The target is a MIP18 family-like domain-containing protein from Chloroflexota.

Target sequence: MSIENAIADLTSRIQGASPDAVIRIKQRNSEEATIRVYAPADHESTIKEIVQPITLSLLTENDLDVQVLVYDIATSLPPEE

Starting antibody Fv (heavy chain H: and light chain L:, each numbered sequentially; target residues take no prefix): VH: EVQLVESGGGVVQPGGSLRLSCAASGFTFSDYFMHWVRQAPGKGLEWVSVIGLNSGYSYYADSVKGRFSISRDDSKNSLYLQMNSLRTEDTALYYCAKQEVTIDTWDWKFHYWMDVWGQGTTVTVSS VL: QSVLTQPPSASGTPGQRVTISCSGSSSNIGYSGANWYQQLPGTAPKLLIYSNNKRPSGVPDRFSGSKSGTSASLAISGLQSEDEADYYCAARVGSNTWVFGGGTKLTVL

All structures and changes in binding here are computed predictions, not measurements.

Problem: If the H:S58K variant were made, would it be predicted to lose grip on the target?

Solution: Yes, its predicted grip loosens. H:Ser58, in CDR-H2, makes no lasting contact with the target, and the lysine variant cannot be placed on the target with confidence. No lost contact explains the result, so the starting design remains the current lead.

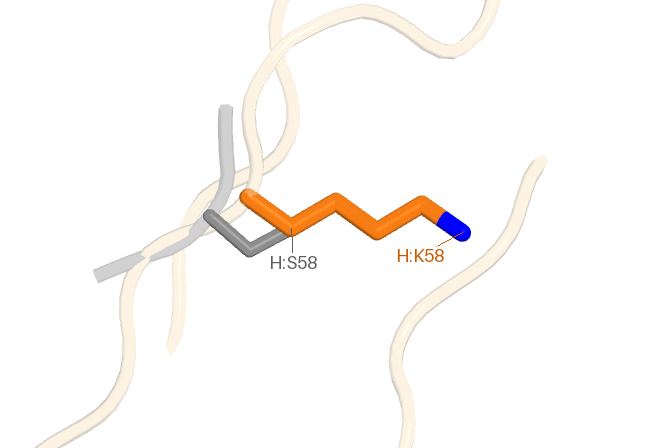
H:S58K, with the old side chain in gray and the new in orange; target residues, blue in these close-ups, are too distant to be drawn here. The close-ups each come from a single predicted structure, whose polar contacts are dashed; a bond that most other predictions lack is treated as absent in the text.

Problem: Hypothetically, would H:L53F make the current lead worse at binding the target or better?

Solution: Worse, by prediction. H:Leu53 in CDR-H2 rests against Asp9, and its backbone hydrogen-bonds to Asp9 and Arg13 on the target's first helix. With phenylalanine, no reliable binding pose emerges. A rigid ring may fit poorly where the backbone comes so close to the helix. Leucine stays.

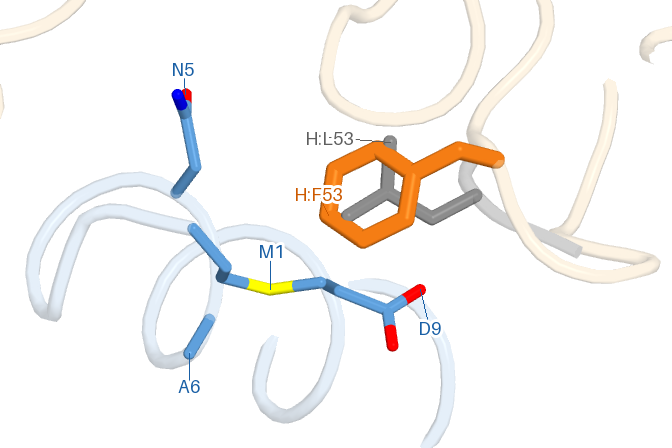
H:L53F beside target Met1, Asn5, Ala6 and Asp9.

Problem: True or false: H:Y32A/H:G56R would boost the predicted affinity for the target.

Solution: False; predicted affinity goes down. H:Tyr32 in CDR-H1 only grazes Asn5, as H:Gly56 in CDR-H2 does Arg13. The variant's placement is uncertain, so its new contacts cannot be read. Removing a ring or bringing a positive charge near Arg13 could each matter, but the pairing leaves the cause open. Neither substitution is kept.

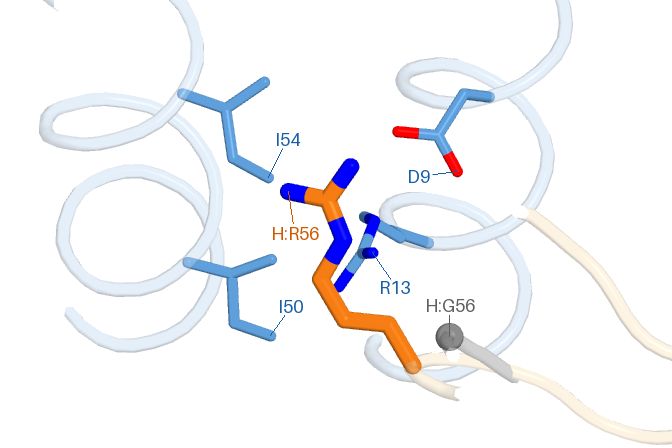
H:G56R, with the variant laid onto the earlier design's pose, near target Asp9, Arg13, Ile50 and Ile54.

Problem: Identify the impact of H:D31M on the predicted binding strength.

Solution: Predicted binding strength decreases. H:Asp31 in CDR-H1 lies against Met1 at the target's N-terminus, whereas the methionine variant finds no convincing pose. A long, nonpolar side chain may suit this exposed chain end less well than a polar one. The current lead is unchanged.

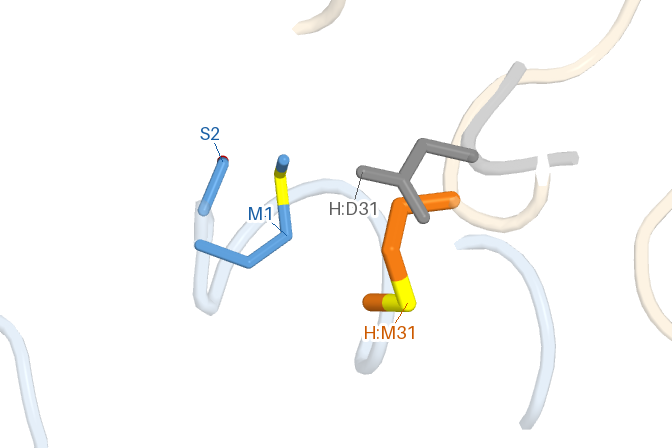
H:D31M next to target Met1 and Ser2.

Problem: Would the H:D31N/H:Y57H variant be expected to lose grip on the target?

Solution: Yes, its modelled grip loosens. In the current lead, H:Asp31 touches Met1 and the CDR-H2 ring of H:Tyr57 covers Arg13 and Gly16. The variant has no dependable pose. Histidine offers less surface to lay over the helix and asparagine removes a charge, but their effects cannot be separated. Both are dropped.

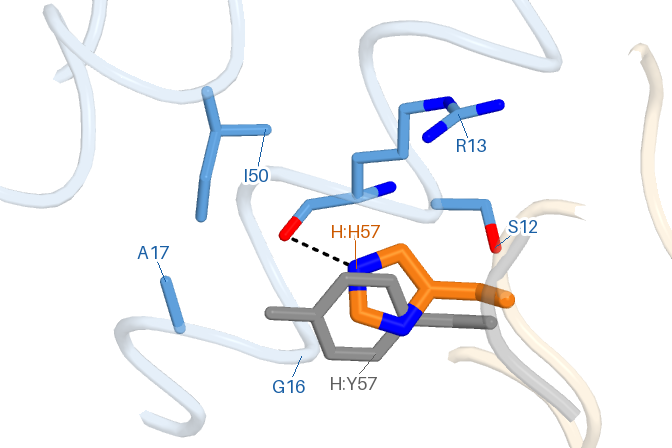
H:Y57H with target Ser12, Arg13, Gly16, Ala17 and Ile50.

Problem: Hypothetically, would H:L53Y/H:V101I make binding worse or better?

Solution: Worse, in the prediction. H:Leu53 sits on Asp9, while H:Val101 in CDR-H3 meets Glu4 and Asn5. With both enlarged, the model cannot settle how the antibody docks. The result echoes H:L53F and fits the idea that an aromatic ring is unwelcome at H:53, although the isoleucine may contribute. The current lead stands.

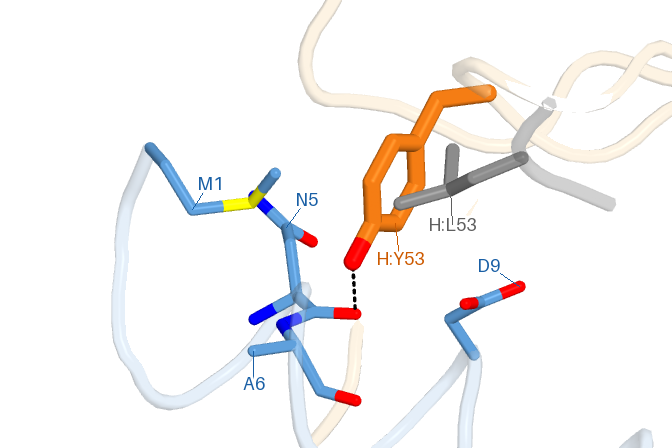
H:L53Y near target Met1, Asn5, Ala6 and Asp9.

Problem: True or false: H:F110L would raise the computed affinity for the target.

Solution: True, computed affinity goes up by a large margin. H:Phe110 in CDR-H3 contacts Ile7, Ala8 and Thr11 on the helix and Ile25 on the neighboring strand. Leucine keeps Ile7, Thr11 and Ile25 but lets go of Ala8. Since it gains no partner, the benefit probably lies in fit: a smaller, branched hydrophobic side chain may settle more easily between helix and strand. This variant becomes the current lead.

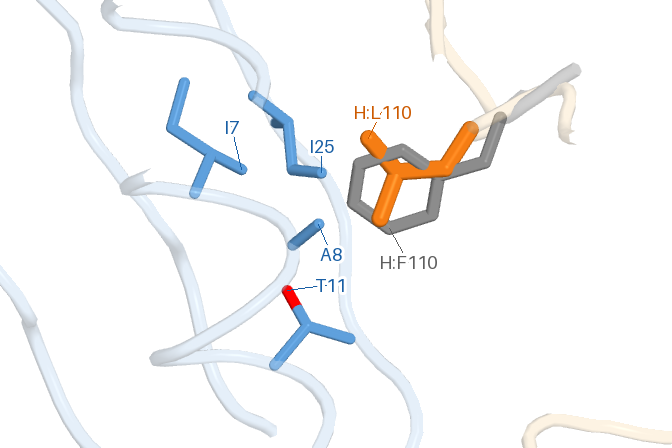
H:F110L among target Ile7, Ala8, Thr11 and Ile25.

Problem: Identify the impact of H:W108G on the modelled binding strength.

Solution: Modelled binding strength increases. H:Trp108 in CDR-H3 lies across Arg24, Ile25 and Lys26. Glycine gives up that packing, and its backbone instead hydrogen-bonds to the backbone of Ile25. Pairing with the target's strand in this way plausibly matters more than covering it with tryptophan. The current lead now carries H:F110L/H:W108G.

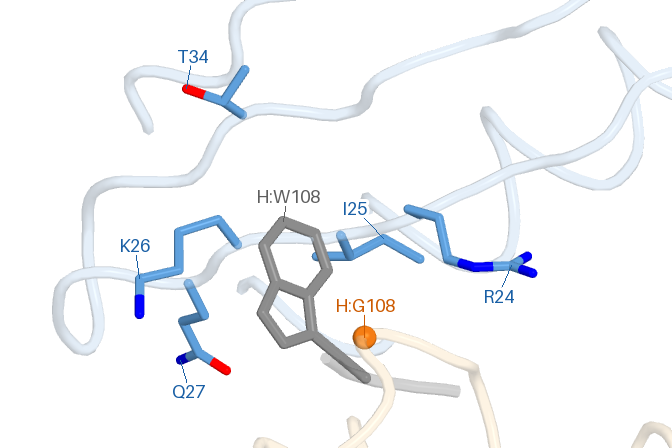
H:W108G alongside target Arg24, Ile25, Lys26 and Gln27.

Problem: If the H:L110R variant were made, would its predicted grip on the target slacken?

Solution: Yes, its predicted grip loosens greatly. Arginine still reaches Thr11 and Ile25 and even hydrogen-bonds to Thr11, but it loses leucine's contact with Ile7. Elsewhere, H:Ile103 picks up Ile7 and leaves Gln27, and L:Ser95 no longer packs against Gln15. The hydrogen bond probably cannot repay the cost of putting a charge into a largely hydrophobic patch. Leucine is retained.

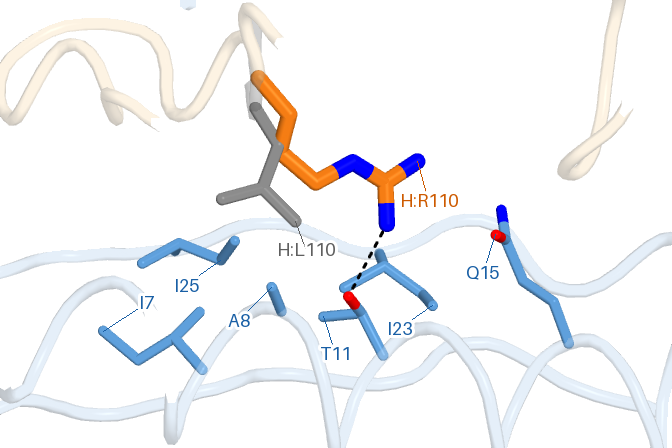
H:L110R with target Ile7, Ala8, Thr11, Gln15, Ile23 and Ile25.

Problem: Hypothetically, would H:I103V/L:R92Y leave the antibody worse at binding or better?

Solution: Better, as computed. In CDR-H3, H:Ile103 touches Glu4, Ile25 and Gln27, and valine exchanges Glu4 for the hydrophobic Ile7. In CDR-L3, L:Arg92 only brushes Gln15, whereas tyrosine hydrogen-bonds to it. H:Leu110 also gains Ala8 and L:Asn96 gains Ser12, while H:Val101 loses Asn5 and L:Ser95 loses its packing against Gln15. Better-matched packing and the new hydrogen bond could each help, so neither substitution can take the credit alone. Both join the current lead.

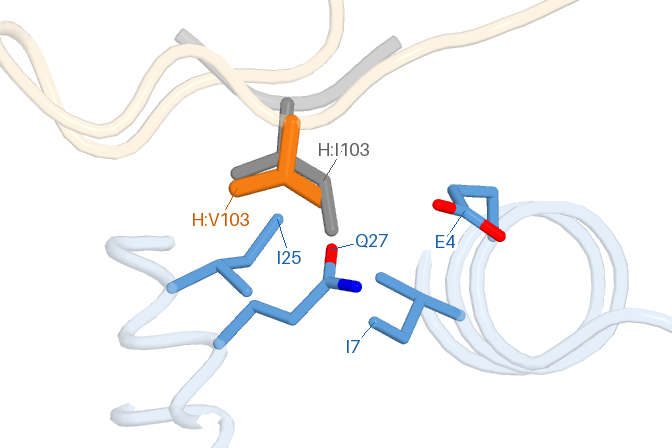
H:I103V beside target Glu4, Ile7, Ile25 and Gln27.

Problem: True or false: H:D31H would boost the expected affinity for the target.

Solution: False; expected affinity stays about level. In the current lead, H:Asp31 rests on Met1, hydrogen-bonds to the Met1 backbone, and uses its own backbone to bond to Asn5. Histidine loses the bond to Met1 but preserves the rest. That bond and the negative charge therefore seem dispensable here, although the earlier methionine result warns against assuming that any residue will do. Aspartate stays.

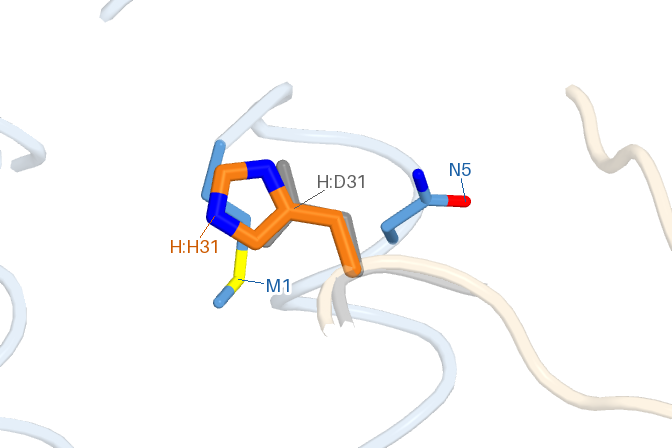
H:D31H near target Met1 and Asn5.

Problem: Identify the impact of H:G56K on the computed binding strength.

Solution: Computed binding strength is essentially unaffected. Glycine only skims Arg13, and lysine forms no persistent contact, while the neighboring H:Tyr57 loses touch with Gly16. The lysine may simply point into solvent, which suggests that a positive charge at H:56 is not harmful in itself. It is not carried forward.

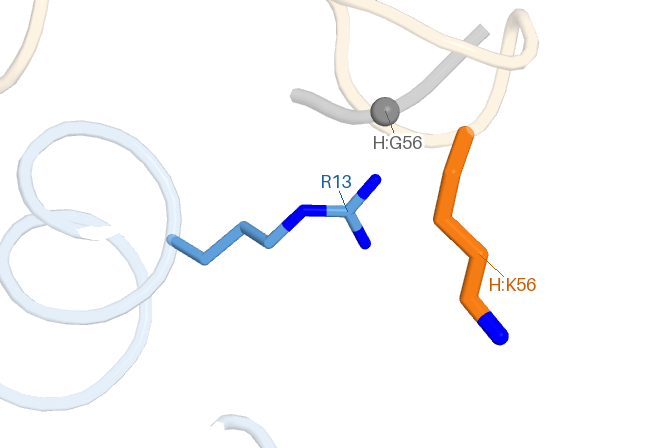
H:G56K and target Arg13.

Problem: Would the H:F33W variant be predicted to lose grip on the target?

Solution: Yes, its predicted grip loosens. H:Phe33 in CDR-H1 spans Ala8, Asp9 and Ser12 along the helix, and tryptophan keeps only Ser12. H:Val101 regains Asn5, but H:Tyr57 leaves Gly16, and the hydrogen bonds from H:Tyr59 to the Ser12 backbone and from L:Tyr92 to Gln15 disappear. The larger ring may push the helix out of position, disturbing contacts in both chains. Phenylalanine remains.

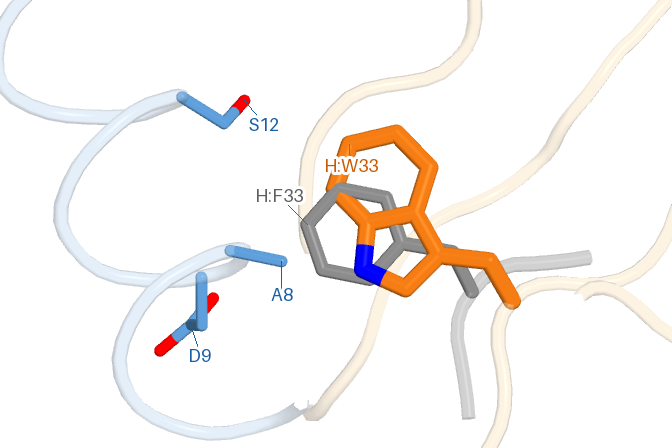
H:F33W with target Ala8, Asp9 and Ser12.

Problem: Hypothetically, would H:G108Y make the current lead a worse binder or a better one?

Solution: Neither better nor worse, by prediction. Tyrosine packs against Arg24, Ile25 and Lys26, as tryptophan did, yet keeps glycine's backbone hydrogen bond with Ile25. An aromatic ring is thus tolerated here. Across all three residues, the outcome seems to follow the backbone pairing and not the side-chain packing. The current lead keeps glycine.

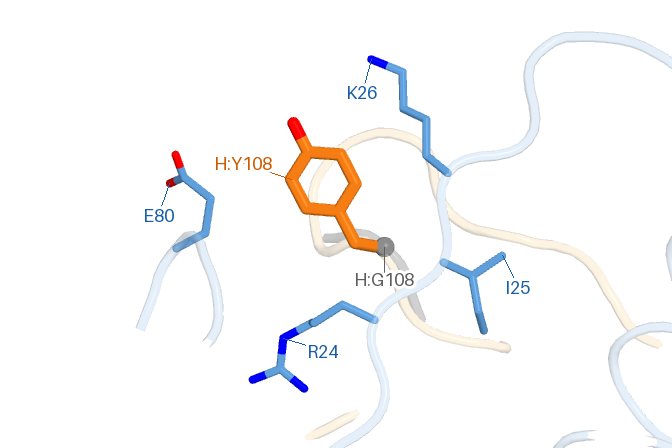
H:G108Y near target Arg24, Ile25, Lys26 and Glu80.

Problem: True or false: H:Y112L/L:Y31S would increase the modelled affinity for the target.

Solution: False; modelled affinity stays roughly level. H:Tyr112 in CDR-H3 makes only glancing contact with Thr11, as L:Tyr31 in CDR-L1 does with Ile23 and Arg24. Neither replacement holds a contact. H:Val101 gains Asn5, while H:Tyr59 loses its bond to Ser12 and H:Val103 leaves Gln27. Both replaced rings appear peripheral, though opposing effects could cancel. The pair is not adopted.

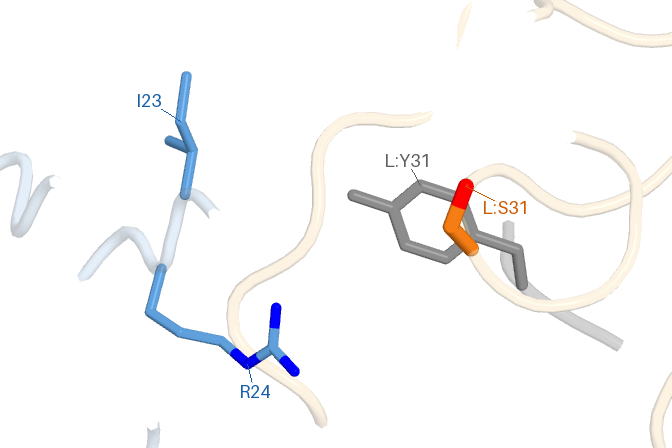
L:Y31S beside target Ile23 and Arg24.

Problem: Identify the impact of H:Y32I on the expected binding strength.

Solution: Expected binding strength hardly changes. In the current lead H:Tyr32 leans on Asn5, which isoleucine scarcely reaches. Packing against this small polar residue appears to contribute little. Tyrosine is kept.

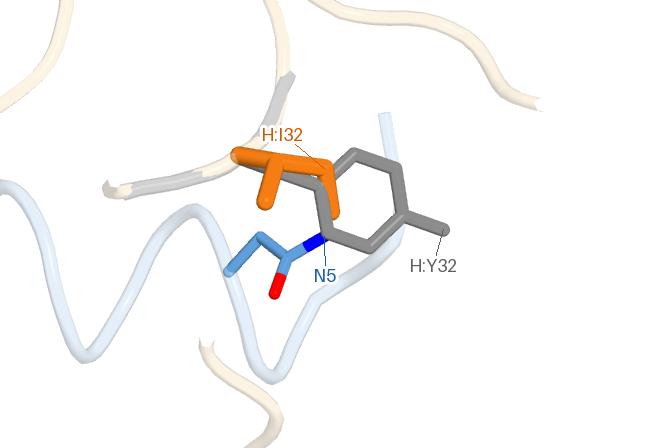
H:Y32I and target Asn5.

Problem: If the H:Y32T variant were made, would it be expected to lose grip on the target?

Solution: No, its predicted grip stays about the same. Threonine gives up the tyrosine's contact with Asn5 altogether, reinforcing the inference that it is dispensable. With these substitutions and H:G56K each tolerated, the earlier decline with H:Y32A/H:G56R remains unexplained; it involves different residues and a different lead. The current lead is unchanged.

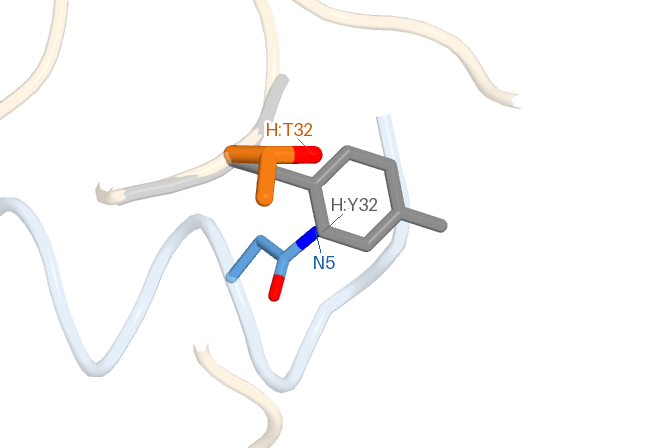
H:Y32T next to target Asn5.

The best design overall carries H:I103V/H:W108G/H:F110L/L:R92Y. It has a confidently modelled interface and is predicted to bind far better than the start.

Final sequence: VH: EVQLVESGGGVVQPGGSLRLSCAASGFTFSDYFMHWVRQAPGKGLEWVSVIGLNSGYSYYADSVKGRFSISRDDSKNSLYLQMNSLRTEDTALYYCAKQEVTVDTWDGKLHYWMDVWGQGTTVTVSS VL: QSVLTQPPSASGTPGQRVTISCSGSSSNIGYSGANWYQQLPGTAPKLLIYSNNKRPSGVPDRFSGSKSGTSASLAISGLQSEDEADYYCAAYVGSNTWVFGGGTKLTVL

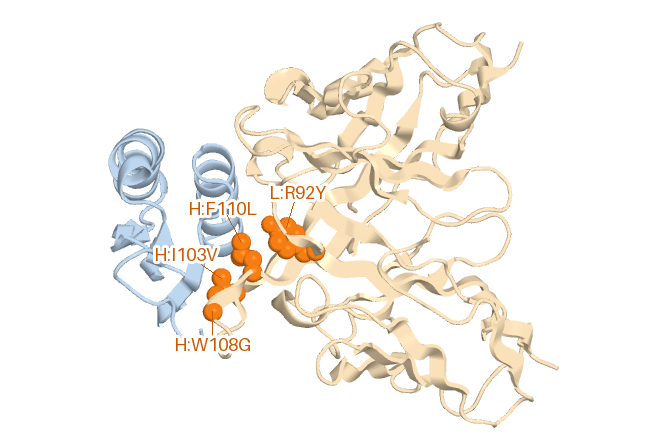
The whole final complex, with the target in pale blue, the binder in pale orange and the side chains that differ from the start as orange spheres.

The predictions favor a binder that follows the target's first helix and reaches across to the strand around Ile25. Between the two, they favor medium-sized aliphatic side chains: above all leucine at H:110, against Ile7, Ala8, Thr11 and Ile25, with valine at H:103 alongside. At H:108 they favor a residue that allows backbone pairing with Ile25, as both glycine and tyrosine do.

Along the helix, the favored design keeps phenylalanine at H:33 over Ala8, Asp9 and Ser12, leucine at H:53 against Asp9, and tyrosines at H:57 and H:59 near Arg13 and Ser12. L:Tyr92 supplies a hydrogen bond to Gln15, though its benefit is seen only together with H:Val103. Aspartate or histidine serves at H:31, and H:32 and H:56 allow some variation in the improved design.

The predictions disfavor arginine at H:110, a return to phenylalanine there, tryptophan at H:33 or H:108, and aromatic rings at H:53. Methionine at H:31 and lysine at H:58 also fare worse in the starting design. On this target, they reward a good side-chain fit and backbone pairing more than added bulk.